Engineer: We are looking at a nanobody against a putative nucleotidyltransferase from Cyanophyceae, possibly just one domain of it. Residues are numbered straight along each chain.
Target: MKTELSLADLQQRALTIGDRLPYLKFLVLFGSRARGDAYERSDWDFAILCDEEARQKAIEDQPYGFLAVHNAIKDCFEIGGECMDVVDVTRCSTLIAHYIAKEGVVLYESEIGVFRDFQQKVMMTQQAIAELSASLRQQVEAFLQEQGV
Starting nanobody: QVQLVESGGGLVQAGDSLRLSCAASGRSVSRKTYGWFRQALGKEREFVAVISGFDGGTYYTDSVKGRFTISRDNAKNTVYLQMNSLKPEDTAVYYCARAISSFSEDYDDPYEYVYWGQGTQVTVSS

Co-folded model of the target and the binder:
Amino acid sequence: MKTELSLADLQQRALTIGDRLPYLKFLVLFGSRARGDAYERSDWDFAILCDEEARQKAIEDQPYGFLAVHNAIKDCFEIGGECMDVVDVTRCSTLIAHYIAKEGVVLYESEIGVFRDFQQKVMMTQQAIAELSASLRQQVEAFLQEQGV
Amino acid sequence: QVQLVESGGGLVQAGDSLRLSCAASGRSVSRKTYGWFRQALGKEREFVAVISGFDGGTYYTDSVKGRFTISRDNAKNTVYLQMNSLKPEDTAVYYCARAISSFSEDYDDPYEYVYWGQGTQVTVSS
Repeated sequence: MKTELSLADLQQRALTIGDRLPYLKFLVLFGSRARGDAYERSDWDFAILCDEEARQKAIEDQPYGFLAVHNAIKDCFEIGGECMDVVDVTRCSTLIAHYIAKEGVVLYESEIGVFRDFQQKVMMTQQAIAELSASLRQQVEAFLQEQGV
Repeated sequence: QVQLVESGGGLVQAGDSLRLSCAASGRSVSRKTYGWFRQALGKEREFVAVISGFDGGTYYTDSVKGRFTISRDNAKNTVYLQMNSLKPEDTAVYYCARAISSFSEDYDDPYEYVYWGQGTQVTVSS
């Protein structure tokens, strides 16, 4: 990673990512770089939501189409692929989705409010968090902190 | 860029054991999710085993449970697949892969993997 990018820089670079990825509903930064407590070797943790029907149509005849989001993010921000993690929020645990909703900083939305709708859908109440094992929740939080998330 | 290099394949008899290695360059394997897939001639690539970078958990396709063990050695930055009690049906090219995200629960989908090795041939004769 050659240059430290501010959140404003990331948001500016992301303005046109929807032209490349028309099925992308949001792109969100989470983890330590979203919190502002990253160190130099911290991963870049991105969360995405896609219109899955539109995505499947767009990639059905392309052998590497499933990598299009990963590659677009890499190119857009000029981040080495080994330094980033890109999670589809429909394919992670409910606890991870909760933390993405809690910490996430929007870089791109296809429409205003798409990420807010996601947040409202997945944010866990204090009671629901308590019902998960404290050990499991602590493991997730420790892992996210250790990976710079 | 991540480079994955598999080794340890070969020709063996049914009932034998082999240990496959996947040497990873770059980031430590301890915080990344790695999987083993295999592709038999004329078939689609199929999931074999995964070791999660998130919680260290391991998962296996049903046909290899109890016979195969995935593990990692952080000091060597290497992921292993120990294959015991090999059967002719295990004949395939075996691929190591690194997941797009350590947070994904779809670990058995090859489309969730971004970096792939070149593969190592395992042939099990009857």
How does the starting design sit?

Analyst: Mostly through CDR3, which runs along the target's strand residues D85, V86 and V87 and on to the loop at R91. F103 of the binder fills a nonpolar patch formed by F30, V87, I96, F143 and L144. Binder acids D106, D109 and E112 pair with the target's R91, while V114 rests on L67 and H70. CDR1 brings R27 and K32 to the target's acidic D43, and F54 in CDR2 covers I96, V140 and F143. All of this, the poses and the effects on binding alike, is a structure prediction model's reasonable guess, not a measurement.

Engineer: Take S102R first. S102 is in CDR3, and its backbone hydrogen-bonds to the target's D85. What does a long, positive side chain do there?

Analyst: S102R is predicted to improve binding by a large margin, so R102 joins the working design. The backbone hydrogen bond to D85 stays, and the new side chain forms salt bridges with D43, D85 and E146 of the target. Nearby, the side chains of K32 and R98 gain hydrogen bonds to the backbone of E82 and G81. The likely reason is charge: serine left a cluster of target acids without a partner, and arginine supplies one.

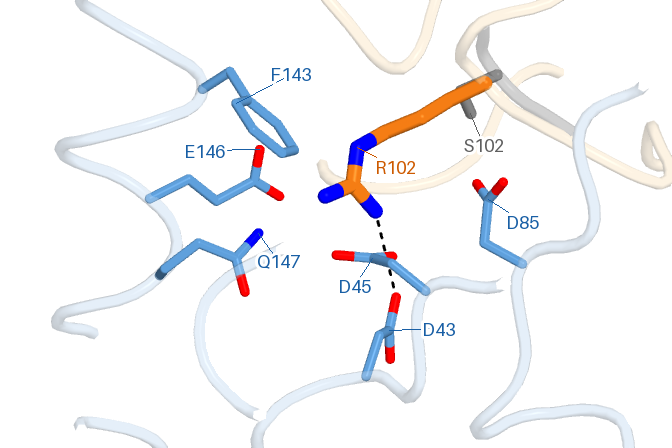
S102R in close-up, with the old side chain gray, the new one orange and target residues including D43, D85 and E146 blue. Only one of the repeated predictions is pictured each time, with dashes for its possible hydrogen bonds; the text follows the consensus of the predictions, so the two can differ.

Engineer: Next door, the mutant S101Y plus S104M. S101 hydrogen-bonds to the target's D85 and lies against V87; S104 only just reaches V87 and R91. Both changes bring in bigger side chains.

Analyst: This pair is predicted to be very harmful, and neither change is kept. The model no longer places the binder with confidence, so there are no new contacts to read. Bulk may be the trouble where S101 sits close to the strand, but the two changes came together and can't be told apart here.

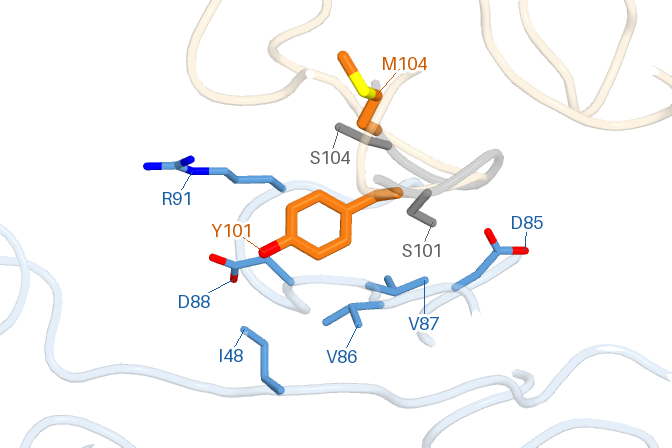
S101Y and S104M in close-up, with target residues including D85, V87 and R91.

Engineer: At the far end of CDR3, consider Y113L with V114S. V114 packs against the target's L67 and H70, and Y113 lightly grazes F66 and L67.

Analyst: Y113L with V114S is a far poorer predicted binder, and the working design stands. Again the model finds no pose it trusts. Serine is smaller and more polar than valine, which plausibly suits the L67 side less well, though the loss of the tyrosine ring could matter too.

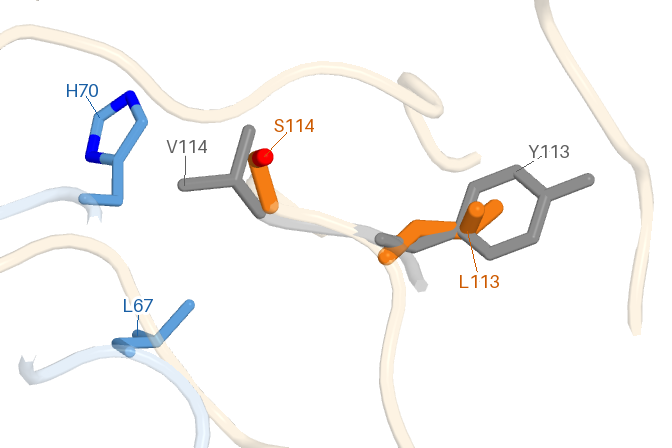
Y113L and V114S laid onto the earlier design's pose, near the target's L67 and H70.

Engineer: What about F103L? F103 is the CDR3 residue buried against the target's F30, D85, V87, I96 and F143. Leucine is still nonpolar, only smaller and without the ring.

Analyst: F103L scores far below the working design and is dropped. The confident placement disappears with it. Since leucine keeps the nonpolar character, the inference is that this pocket needs the size or the aromatic ring of phenylalanine.

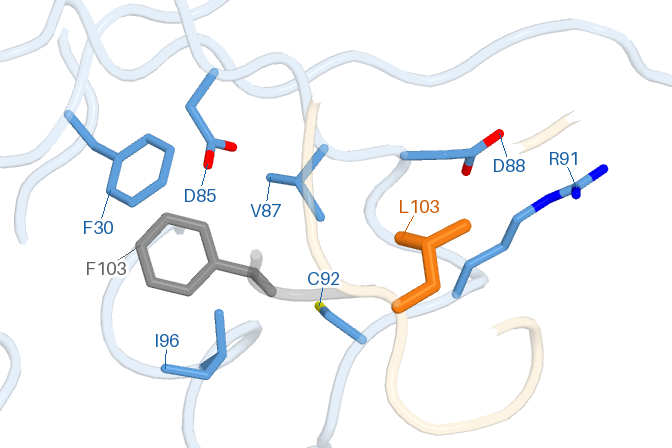
F103L laid onto the earlier design's pose, with target residues including F30, V87 and I96.

Engineer: Back to S101, now alone. S101A removes only the hydroxyl, and with it the side chain's means of hydrogen-bonding to D85.

Analyst: S101A is predicted to weaken binding greatly, so serine stays. No reliable pose comes back. Alanine is no bulkier than serine, so the missing hydroxyl is the likeliest cause.

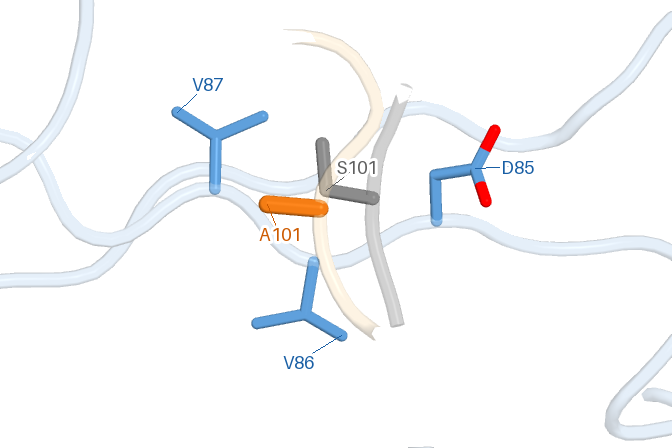
S101A in close-up, beside the target's D85, V86 and V87.

Engineer: S101E, then, puts a longer, acidic side chain at the same spot, close to the target's D85.

Analyst: S101E is predicted to impair binding severely and is not carried forward. The model can't settle the complex. A negative side chain facing the negative D85 would be expected to repel it, and the serine's hydroxyl is gone as well.

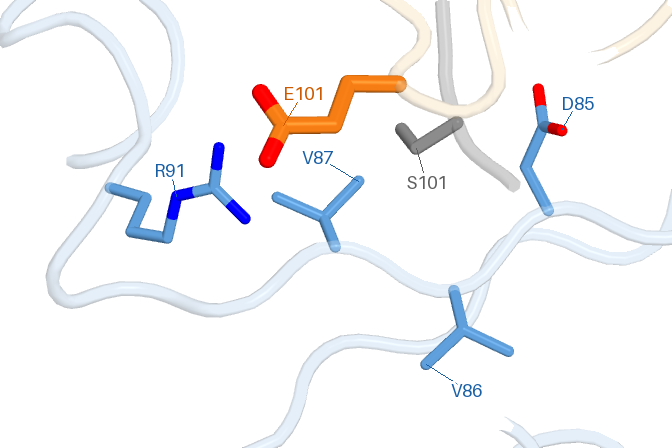
S101E in close-up, with the target's D85, V86, V87 and R91.

Engineer: And S101I? It gives up the hydroxyl but offers a larger greasy surface to V86 and V87.

Analyst: S101I is a much poorer predicted binder, and S101 is retained. Here too the confident pose is lost. Extra nonpolar surface apparently doesn't make up for losing a group that can hydrogen-bond to D85.

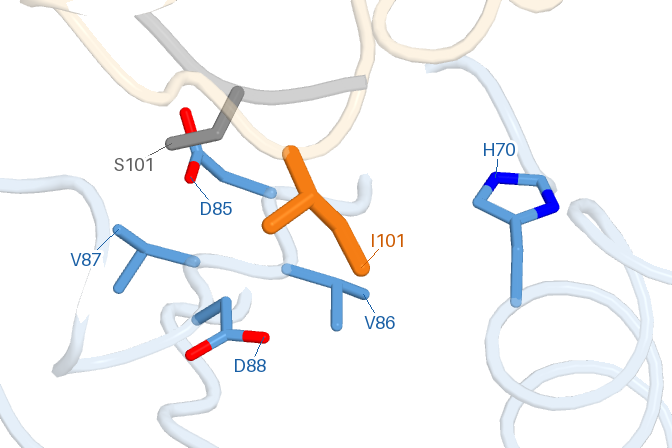
S101I laid onto the earlier design's pose, with target residues including D85, V86 and V87.

Engineer: S101T combines the two ideas: it keeps a hydroxyl and adds one methyl group.

Analyst: S101T is predicted to be harmless, scoring about level with the working design, which keeps its serine. T101 holds the hydrogen bond to D85 and packs on V86 as well as V87. Elsewhere, I100 gains contact with the target's F66, while Y111 loses its contact there and F103 loses F143. Keeping the hydroxyl probably explains why this change is tolerated.

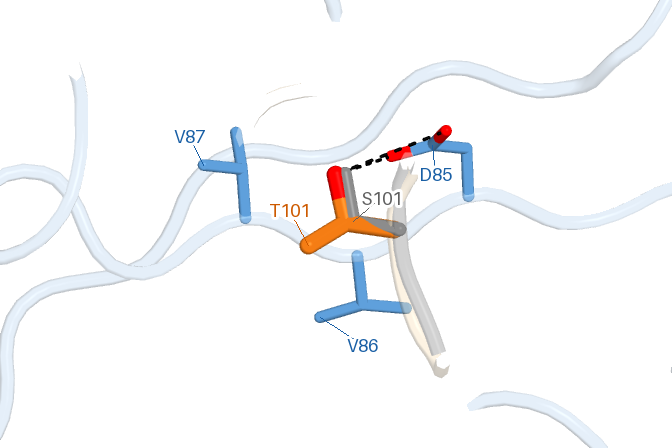
S101T in close-up, against the target's D85, V86 and V87.

Engineer: Now S104K by itself. S104 makes only slight contact with the target's V87 and R91, so there seems to be little to lose.

Analyst: S104K is predicted to be very harmful, and S104 stays. The model gives no dependable placement. A plausible reason is charge, since lysine brings a second positive group close to the target's R91.

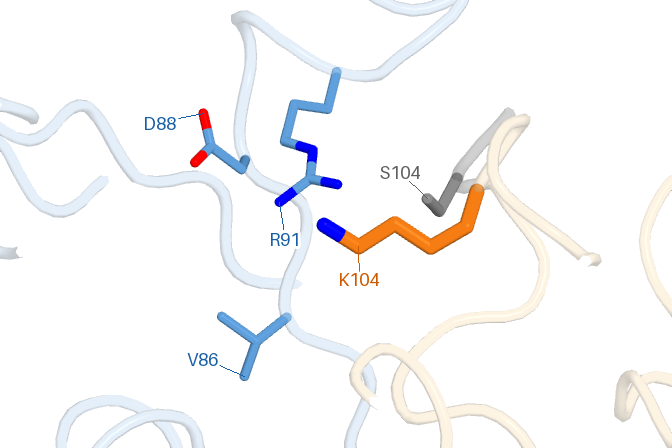
S104K in close-up, with the target's V86, D88 and R91.

Engineer: Then a double mutant, E105D with Y113R. E105 pairs backbone to backbone with the target's R91 and packs on C92 and S93; Y113 skims F66 and L67. One change shortens an acid, the other swaps a ring for a positive charge.

Analyst: E105D with Y113R scores far below the working design, so both are discarded. With no trusted pose, the contacts can't explain why. Aspartate keeps the charge but reaches less far, and arginine is a poor match for a nonpolar surface; either could be to blame.

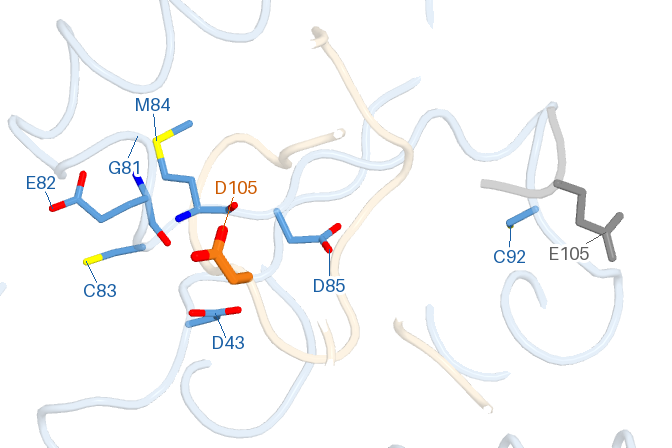
E105D laid onto the earlier design's pose, with target residues including D85 and C92.

Engineer: D106Y looks risky. D106 forms a salt bridge with the target's R91, and tyrosine can't replace that charge.

Analyst: D106Y is nonetheless predicted to strengthen binding, by a clear step, and Y106 joins R102 in the working design. The salt bridge goes, but the tyrosine still packs on R91, and K32 gains a side-chain hydrogen bond to the backbone of M84. Perhaps the broad, flat ring covers the arginine well while other binder acids nearby still answer its charge.

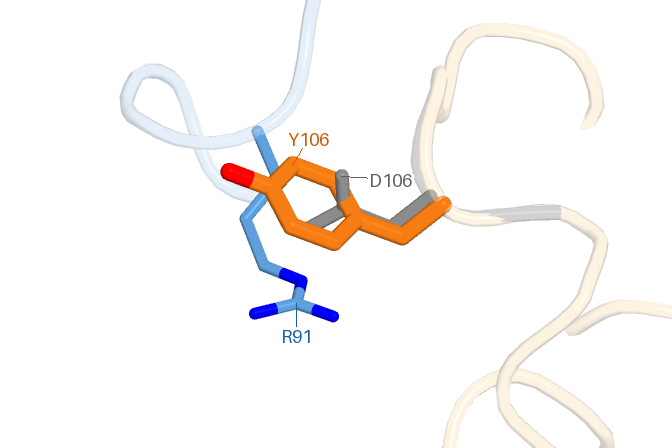
D106Y in close-up, over the target's R91.

Engineer: With R102 and Y106 in place, try F54Q plus R102N. F54 now packs on the target's I96 and Q139. R102 has its backbone bond to D85 and a salt bridge with E146.

Analyst: This mutant is predicted to impair binding, plainly though not drastically, and both original residues remain. Q54 finds no lasting contact on the target. N102 keeps the backbone hydrogen bond but loses the salt bridge, and K32 lets go of M84. Lost nonpolar packing and lost positive charge both fit the result, but their shares can't be separated.

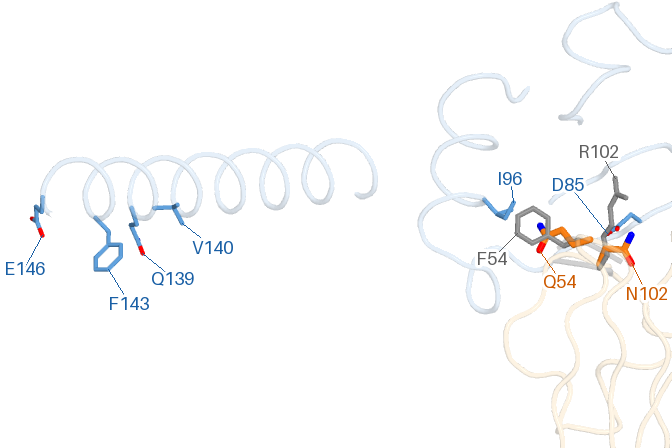
F54Q and R102N in close-up, with target residues including D85, I96, Q139 and E146.

Engineer: Next, R31Q with Y111G. R31, in CDR1, has a salt bridge with the target's E146 and touches V149. Y111, in CDR3, packs on F66. Both changes seem to throw contacts away.

Analyst: The pair is a better predicted binder by a clear margin, and Q31 and G111 are both carried forward. Q31 makes no steady contact. G111 swaps side-chain packing for a backbone-to-backbone hydrogen bond with F66, and I100 and E112 now pack on F66 while Y115 reaches H70. Glycine's small size may let the loop come closer, though the contribution of R31Q remains unknown.

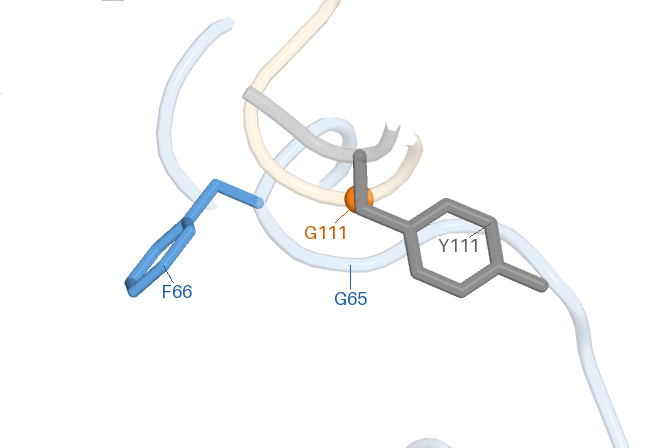
Y111G in close-up, beside the target's G65 and F66.

Engineer: Does a greasy residue do better there? The mutant is G111L with Y106Q, which also takes the ring away from R91.

Analyst: G111L with Y106Q is predicted to weaken binding greatly, and neither is kept. L111 packs on F66 but loses the backbone hydrogen bond, and I100 and E112 both lose their contact with F66. Q106 still lies on R91, without an aromatic ring. The bulk of leucine may displace its neighbours, yet the loss of the tyrosine could contribute too.

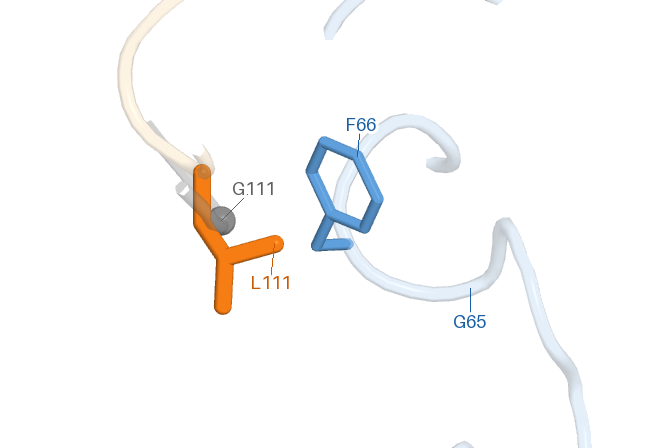
G111L in close-up, with the target's G65 and F66.

Engineer: Last, S104W with D109Y, two aromatics around R91. D109 currently has a salt bridge with that arginine.

Analyst: S104W with D109Y is a far poorer predicted binder, so the working design is unchanged. W104 does pack on R91, but Y109 has no steady contact and the salt bridge is gone; I100 and E112 also come away from F66. Losing an acid opposite R91 is a likely factor, though the bulky tryptophan may share the blame.

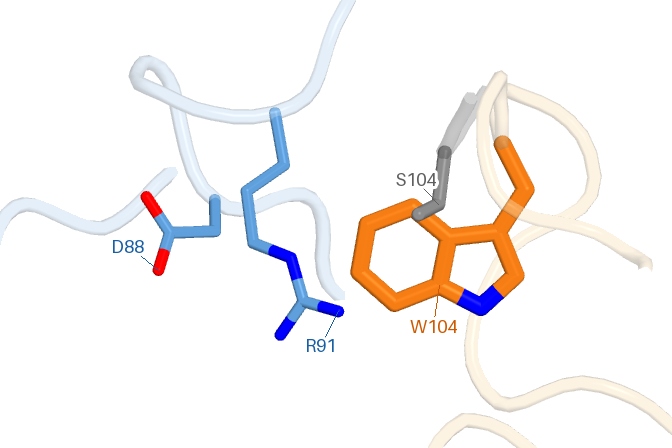
S104W in close-up, near the target's D88 and R91.

Engineer: So which design comes out on top?

Analyst: The one carrying R31Q, S102R, D106Y and Y111G, predicted to bind far better than the start.
Final nanobody: QVQLVESGGGLVQAGDSLRLSCAASGRSVSQKTYGWFRQALGKEREFVAVISGFDGGTYYTDSVKGRFTISRDNAKNTVYLQMNSLKPEDTAVYYCARAISRFSEYYDDPGEYVYWGQGTQVTVSS

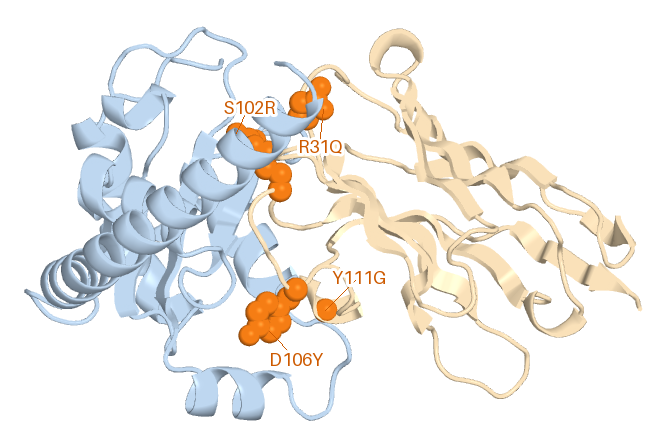
The whole final complex, target pale blue and binder pale orange, with the side chains that differ from the start as orange spheres.

Engineer: What does this target want from a binder?

Analyst: The predictions favor a CDR3 that matches the target's chemistry stretch by stretch. Position 102 wants a long positive side chain for the acids D43, D45 and D85. Position 101 wants a small residue with a hydroxyl, serine or threonine, to hydrogen-bond to D85; alanine, isoleucine and glutamate all fail there. Position 103 wants phenylalanine in its nonpolar pocket, not leucine.

Around R91, tyrosine at 106 and an acid at 109 look favorable, and lysine at 104 is best avoided. Near F66, glycine at 111 seems to suit the backbone pairing, and V114 probably belongs against L67 and H70. Keeping F54 over I96 and E105 beside C92 also looks prudent. The advice on 54, 105, 106, 109, 111 and 114 is less certain, because some or all of the evidence comes from changes made in pairs.